Reshaping a minibinder against a DUF4325 domain-containing protein

The target is a DUF4325 domain-containing protein from Deltaproteobacteria bacterium.

Target sequence: MARRARIWTWDRGNRLLDMDGPAALLAPVLETVLNGGLWREFKKFPSDTLNRLLPRVAVPSNIRRLVEIWIEEHQRAAA

Starting binder sequence: NEKAVSYALAMGEAKDREEFNRLKKEVEREFPPKIADFIISVSPFVADLDDPEDIMELLRLANRVLEEN

Computed backbone of the complex, before any changes:
Amino acid sequence: MARRARIWTWDRGNRLLDMDGPAALLAPVLETVLNGGLWREFKKFPSDTLNRLLPRVAVPSNIRRLVEIWIEEHQRAAA
Amino acid sequence: NEKAVSYALAMGEAKDREEFNRLKKEVEREFPPKIADFIISVSPFVADLDDPEDIMELLRLANRVLEEN
Repeated sequence: MARRARIWTWDRGNRLLDMDGPAALLAPVLETVLNGGLWREFKKFPSDTLNRLLPRVAVPSNIRRLVEIWIEEHQRAAA
Repeated sequence: NEKAVSYALAMGEAKDREEFNRLKKEVEREFPPKIADFIISVSPFVADLDDPEDIMELLRLANRVLEEN
């Protein structure tokens, strides 16, 4: 049921996070991941979670666009 | 786009702060501001990667972003 991922960031260490959890808890982590260039951590976020969080993170516009393209290519919706 | 991708790779592989800053200045001089900002912003992702498949995936996505600009 719950989708959990262990996300590492330099300021929080390893955190076991619920990918369906509140944006208020997840968005700061994703923001750190994207601004810190933590590609392997970024990939742990499901595409639907990324789409939900993206409006709430402060990242450069081109990085936001890169993530949007990633979501398009990796969407889990029925094809 | 090949030149922009090469700079992102070089910046990601920079050995120290001085090399990174030199490359940053070159990028800011050689490219329009939006493109320069992207190269600089994506370079940490390159630095994080050591798997050729991940590197190729990132560079393909980066190239798509660059083509939109």

Nothing was tested at the bench, so every structure and change in binding here is a computed prediction.

The binder's Arg64, in helix 4, lies against target Ile69 and forms a salt bridge with target Glu73, while its Asn69 grazes target Asn62. Can I order p.Arg64Trp with p.Asn69Glu without worrying about losing binding?

Result: No, predicted binding drops sharply, and no reliable pose emerges. Tryptophan cannot keep the salt bridge, though either substitution could be responsible. The starting design remains the running best.

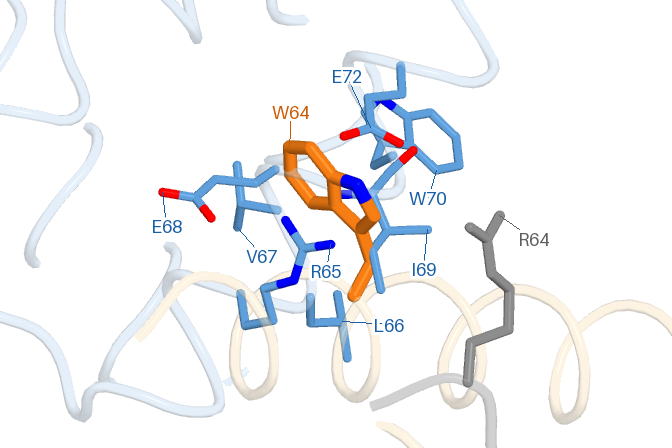
p.Arg64Trp overlaid on the earlier pose near target Ile69 and Trp70, with the old side chain gray, the new one orange and target residues blue. Each close-up shows one of several predicted models, with close polar atoms joined by dashes; some don't hold up in repeat predictions, and the text doesn't count them.

Binder Val65, in helix 4, nestles against target Asn62, Arg65 and Leu66. What is the net effect of p.Val65Thr?

Result: A large predicted loss, with docking left uncertain. Threonine is similar in shape, so its hydroxyl probably suits this partly greasy site poorly.

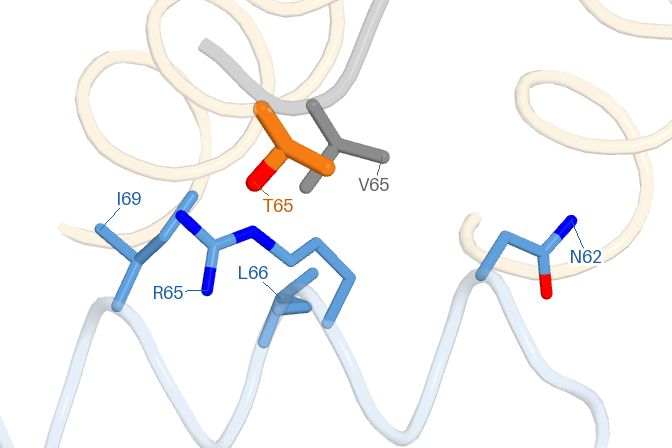
p.Val65Thr beside target Asn62, Arg65, Leu66 and Ile69.

Binder Phe38, in helix 3, rests on target Asn62 and Leu66. Can p.Phe38Lys out-bind the running best?

Result: No, it is predicted to fall far short, and the binder cannot be placed with confidence. A flexible, charged chain likely replaces the nonpolar ring badly.

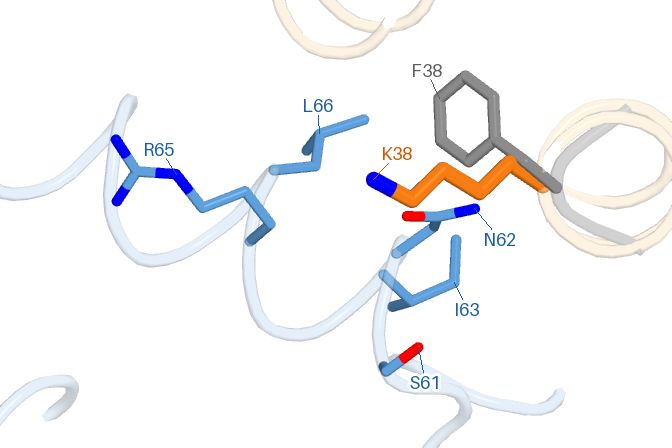
p.Phe38Lys overlaid on the earlier pose near target Asn62, Ile63 and Leu66.

The binder's loop residue Pro32 has no lasting target contact, while Phe45 in helix 3 covers target Leu34, Gly37, Leu38 and Trp39. Does p.Pro32Gly with p.Phe45Ile impair binding?

Result: Yes, severely in the prediction, which yields no trustworthy pose. Glycine may loosen the loop, or branched isoleucine may fit the ring's site poorly.

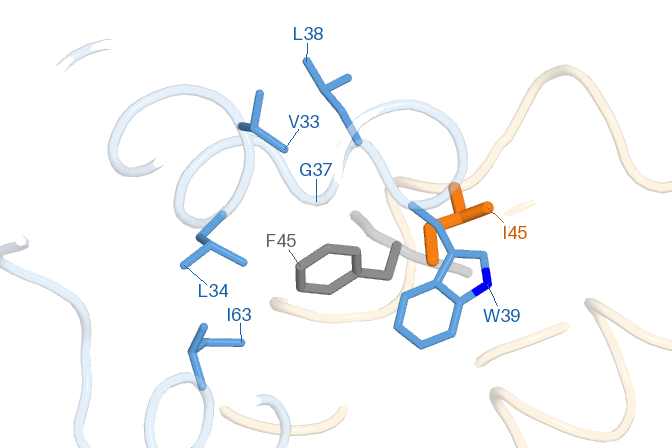
p.Phe45Ile near target Leu34, Gly37, Leu38 and Trp39.

In binder helix 3, Lys34 makes a backbone hydrogen bond with target Asn62, and Asp48 bonds to the backbone of target Trp39. Does p.Lys34Asp with p.Asp48Asn hold the target more tightly?

Result: Seemingly yes, by prediction, and both enter the running best. Asp34 keeps the bond, Asn48 bonds to the backbone of target Gly36 and Gly37, and binder Asp54 and Glu57 reach target Trp39. An amide can donate as well as accept hydrogen bonds, which may suit this loop, though neither substitution is tested alone.

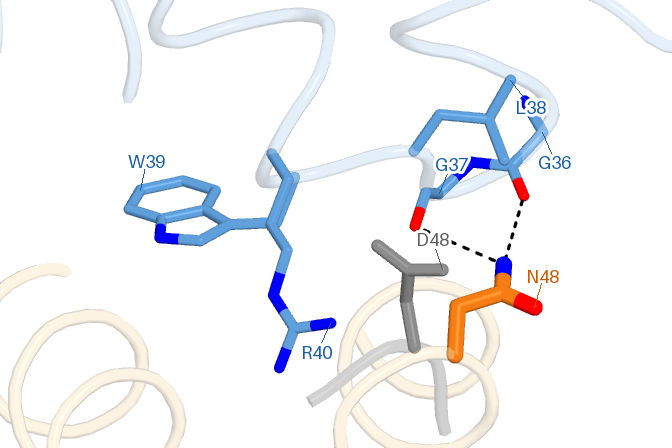
p.Asp48Asn beside target Gly36 through Arg40.

Binder Ala62, in helix 4, only brushes target Leu66. Is p.Ala62Val predicted to strengthen or weaken binding?

Result: Predicted to strengthen it, so it is kept. Valine still only brushes Leu66, but binder Val42 now meets target Ile63. Extra bulk may help settle the binder's helices.

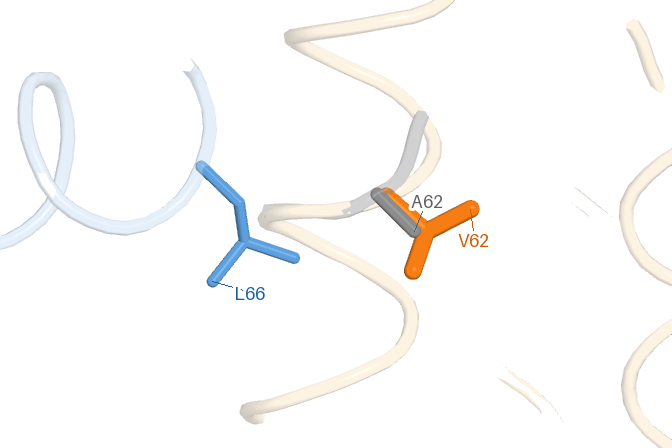
p.Ala62Val near target Leu66.

Binder Pro44, in helix 3, lightly touches target Gly36 and Gly37. Can I order p.Pro44Lys without risking binding?

Result: Yes, predicted binding improves greatly, and it joins the running best. Lysine only skims target Asn35 through Gly37, and the Val42 and Asp54 packing gained earlier disappears. Contacts explain little here; removing proline may relieve strain in the helix.

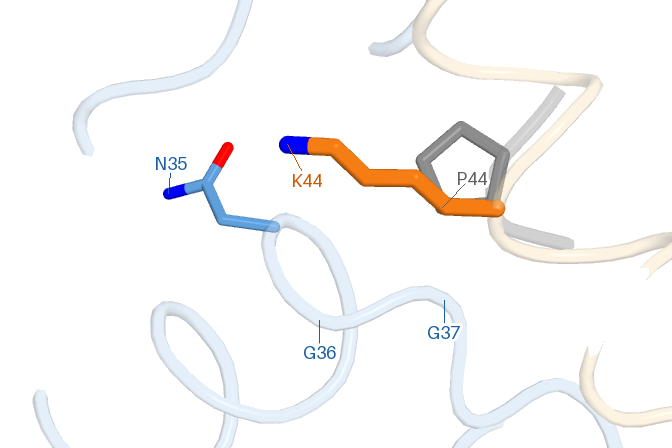
p.Pro44Lys near target Asn35, Gly36 and Gly37.

Binder Phe45 covers target Leu34 and Gly37 through Trp39, and binder Arg64 meets target Ile69 and Glu73. What is the net effect of p.Phe45Met with p.Arg64Lys?

Result: A predicted gain, and both are carried forward. Lys64 preserves arginine's contacts. Met45 lies against target Gly37, Trp39 and Leu66, and binder Asn48 now bonds to the backbone of target Trp39 and Arg40, while binder positions 34, 38 and 41 lose contacts. Flexible methionine may let the helix reseat, but the credit cannot be divided.

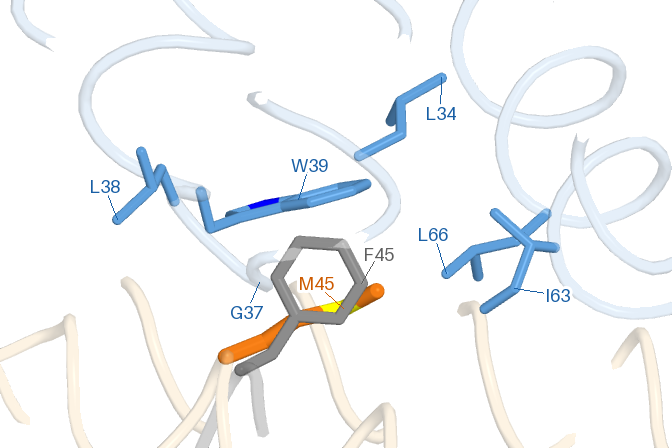
p.Phe45Met among target Leu34, Gly37, Trp39 and Leu66.

Binder Asp34 now just grazes target Asn62, and binder Val65 sits against target Asn62, Arg65 and Leu66. Can p.Asp34Asn with p.Val65Ala out-bind the running best?

Result: No, it is predicted to fall short. Asn34 restores the backbone bond, but Ala65 makes only faint contact, and binder Asn69 loses a hydrogen bond to target Asn62. Alanine is plausibly too small.

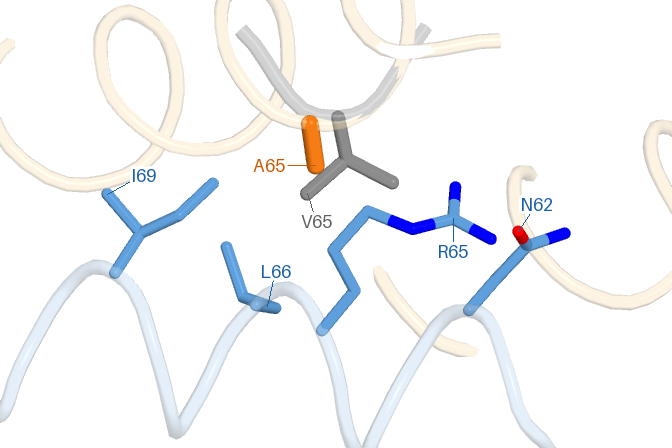
p.Val65Ala near target Asn62, Arg65, Leu66 and Ile69.

Binder Asp54, in helix 4, forms a salt bridge with target Lys43. Does p.Asp54Leu impair binding?

Result: Yes, modelled binding is impaired. Leucine leans on target Arg40 and Lys43, and binder Asn48 loses its bond to target Trp39. Although binder Glu57 takes over the salt bridge, this positive patch seems to prefer an acid at 54.

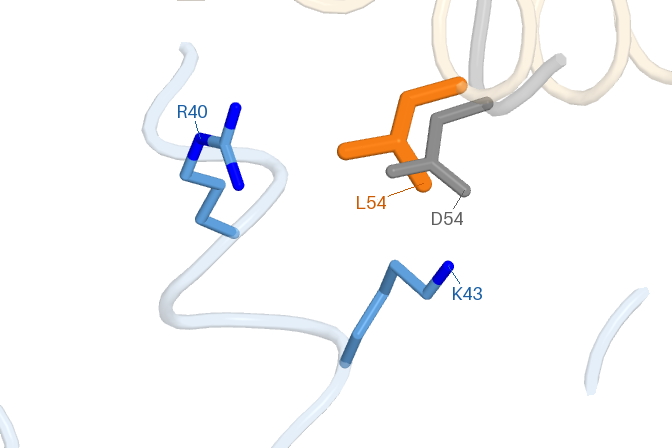
p.Asp54Leu beside target Arg40 and Lys43.

Binder Asn48 touches target Leu38 and bonds to the backbone of target Trp39 and Arg40, while the binder's terminal Asn69 bonds to target Asn62. Does p.Asn48Leu with p.Asn69Val hold on more tightly?

Result: Seemingly not; its predicted grip loosens. Leu48 meets target Trp10 instead, and Val69 scarcely reaches Asn62. Neither side chain can hydrogen bond, a likely cost.

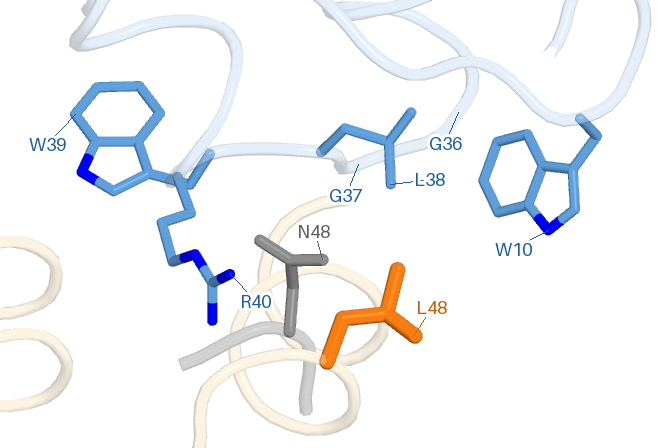
p.Asn48Leu near target Trp10 and Gly36 through Arg40.

Binder Met45 contacts target Gly37, Trp39 and Leu66, and binder Asn48 holds the target backbone at Trp39 and Arg40. Is p.Met45Phe with p.Asn48Ser predicted to strengthen or weaken binding?

Result: Predicted to weaken it. Phenylalanine recovers its original contacts, and serine bonds to the backbone of target Gly37 instead. Methionine and asparagine may work best together.

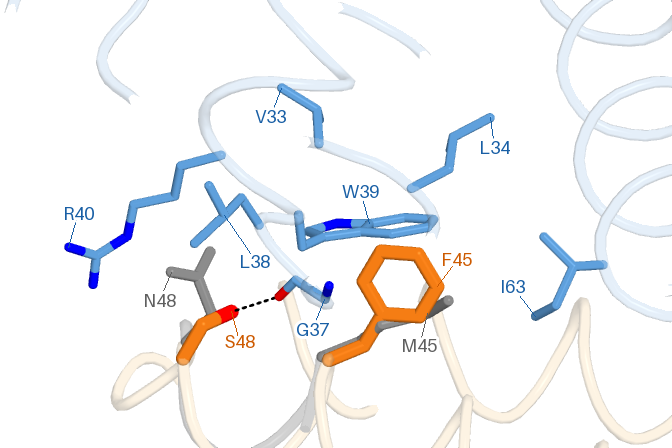
p.Met45Phe and p.Asn48Ser near target Leu34 and Gly37 through Arg40.

In binder helix 4, Asp54 pairs with target Lys43, and Glu68 both lies along and pairs with target Arg65. Can I safely order p.Asp54Gln with p.Glu68Tyr?

Result: No, binding is expected to drop. Gln54 hydrogen bonds to Lys43 and Tyr68 rests on Arg65, but these neutral contacts apparently cannot replace the salt bridges.

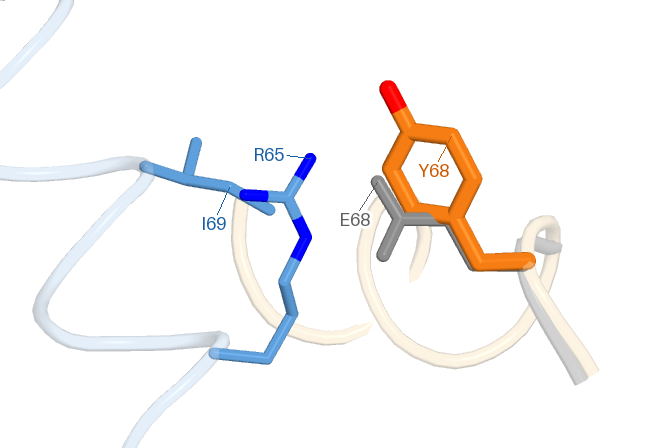
p.Glu68Tyr near target Arg65 and Ile69.

Binder Val62 makes only glancing contact with target Leu66. What is the net effect of p.Val62Met?

Result: Essentially none is predicted, so valine stays. Methionine also just grazes Leu66. New packing by binder Ser41 and Leu61 may be offset by binder Glu57 approaching the like-charged target Glu73.

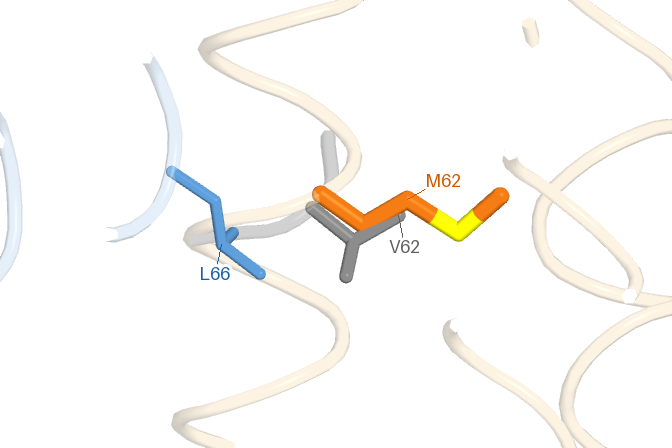
p.Val62Met near target Leu66.

Binder Phe38 now rests on target Asn62 and Ile63, and the binder's loop residue Leu49 on target Trp39. Can p.Phe38Tyr with p.Leu49Met out-bind the running best?

Result: No, it is predicted to fall far short. Both keep their contacts, and Tyr38 adds target Leu66 as binder Met45 loses it. The hydroxyl may be unwelcome, but the contacts hardly explain so large a loss.

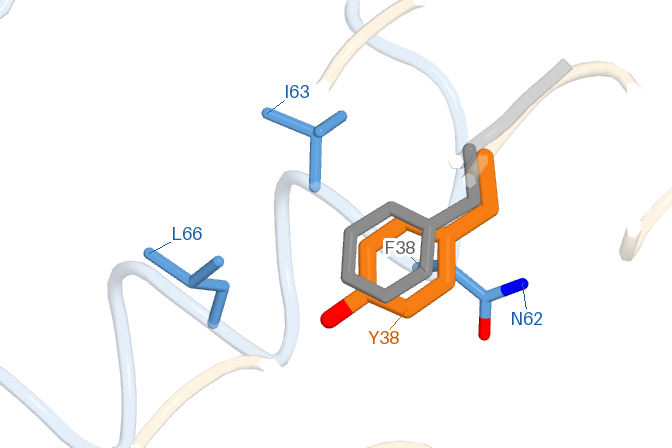
p.Phe38Tyr beside target Asn62, Ile63 and Leu66.

Binder Asn48 bonds to the target backbone at Trp39 and Arg40, and binder Glu68 lies along and pairs with target Arg65. Does p.Asn48Ile with p.Glu68Asp impair binding?

Result: Yes, heavily in the prediction. Ile48 touches target Leu38 without hydrogen bonding, Asp68 retains only the salt bridge, and binder Met45 slips off target Trp39 and Leu66. Losing the amide probably matters, though the shorter acid may contribute.

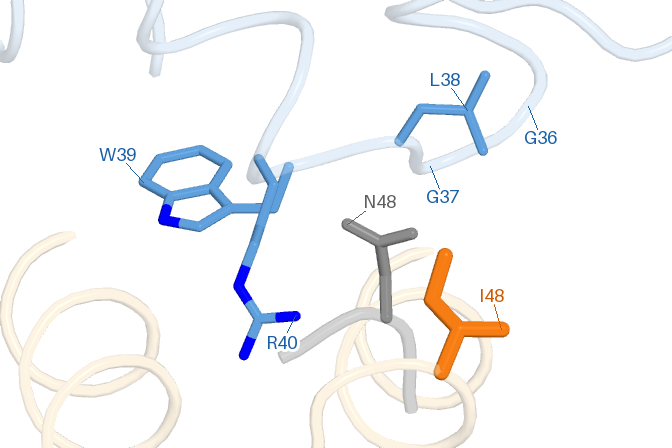
p.Asn48Ile beside target Gly36 through Arg40.

The best design overall carries p.Lys34Asp, p.Pro44Lys, p.Phe45Met, p.Asp48Asn, p.Ala62Val and p.Arg64Lys. It is predicted to bind far better than the start, with a confidently modelled interface.

Final binder sequence: NEKAVSYALAMGEAKDREEFNRLKKEVEREFPPDIADFIISVSKMVANLDDPEDIMELLRLVNKVLEEN

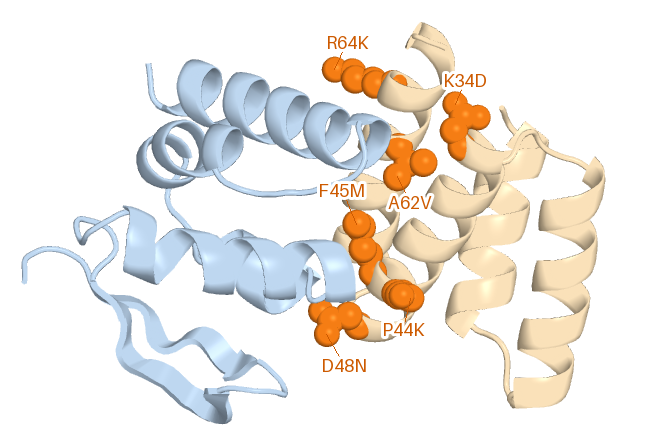
The final complex, with the target pale blue, the binder pale orange and side chains that differ from the start as orange spheres.

The predictions favor a nonpolar center: binder Phe38 against target Asn62 and Ile63, Val65 against target Leu66 and its neighbors, Met45, Leu49 and Leu58 around target Trp39, and Leu61 on target Trp70. They favor amides at binder 48, for the target backbone at Trp39 and Arg40, and at 69, for target Asn62. Charges should complement the target, with binder Asp54 facing Lys43, Glu68 facing Arg65, and Arg60 and Lys64 facing Glu73. At the margins, binder 44 does better with lysine than proline, and 62 with valine or methionine than alanine.

They disfavor polar groups at binder 38 or 65, a smaller residue at 65, a greasy one at 48, and giving up the charges at 54, 64 or 68. Several of these lessons rest on paired substitutions and remain tentative.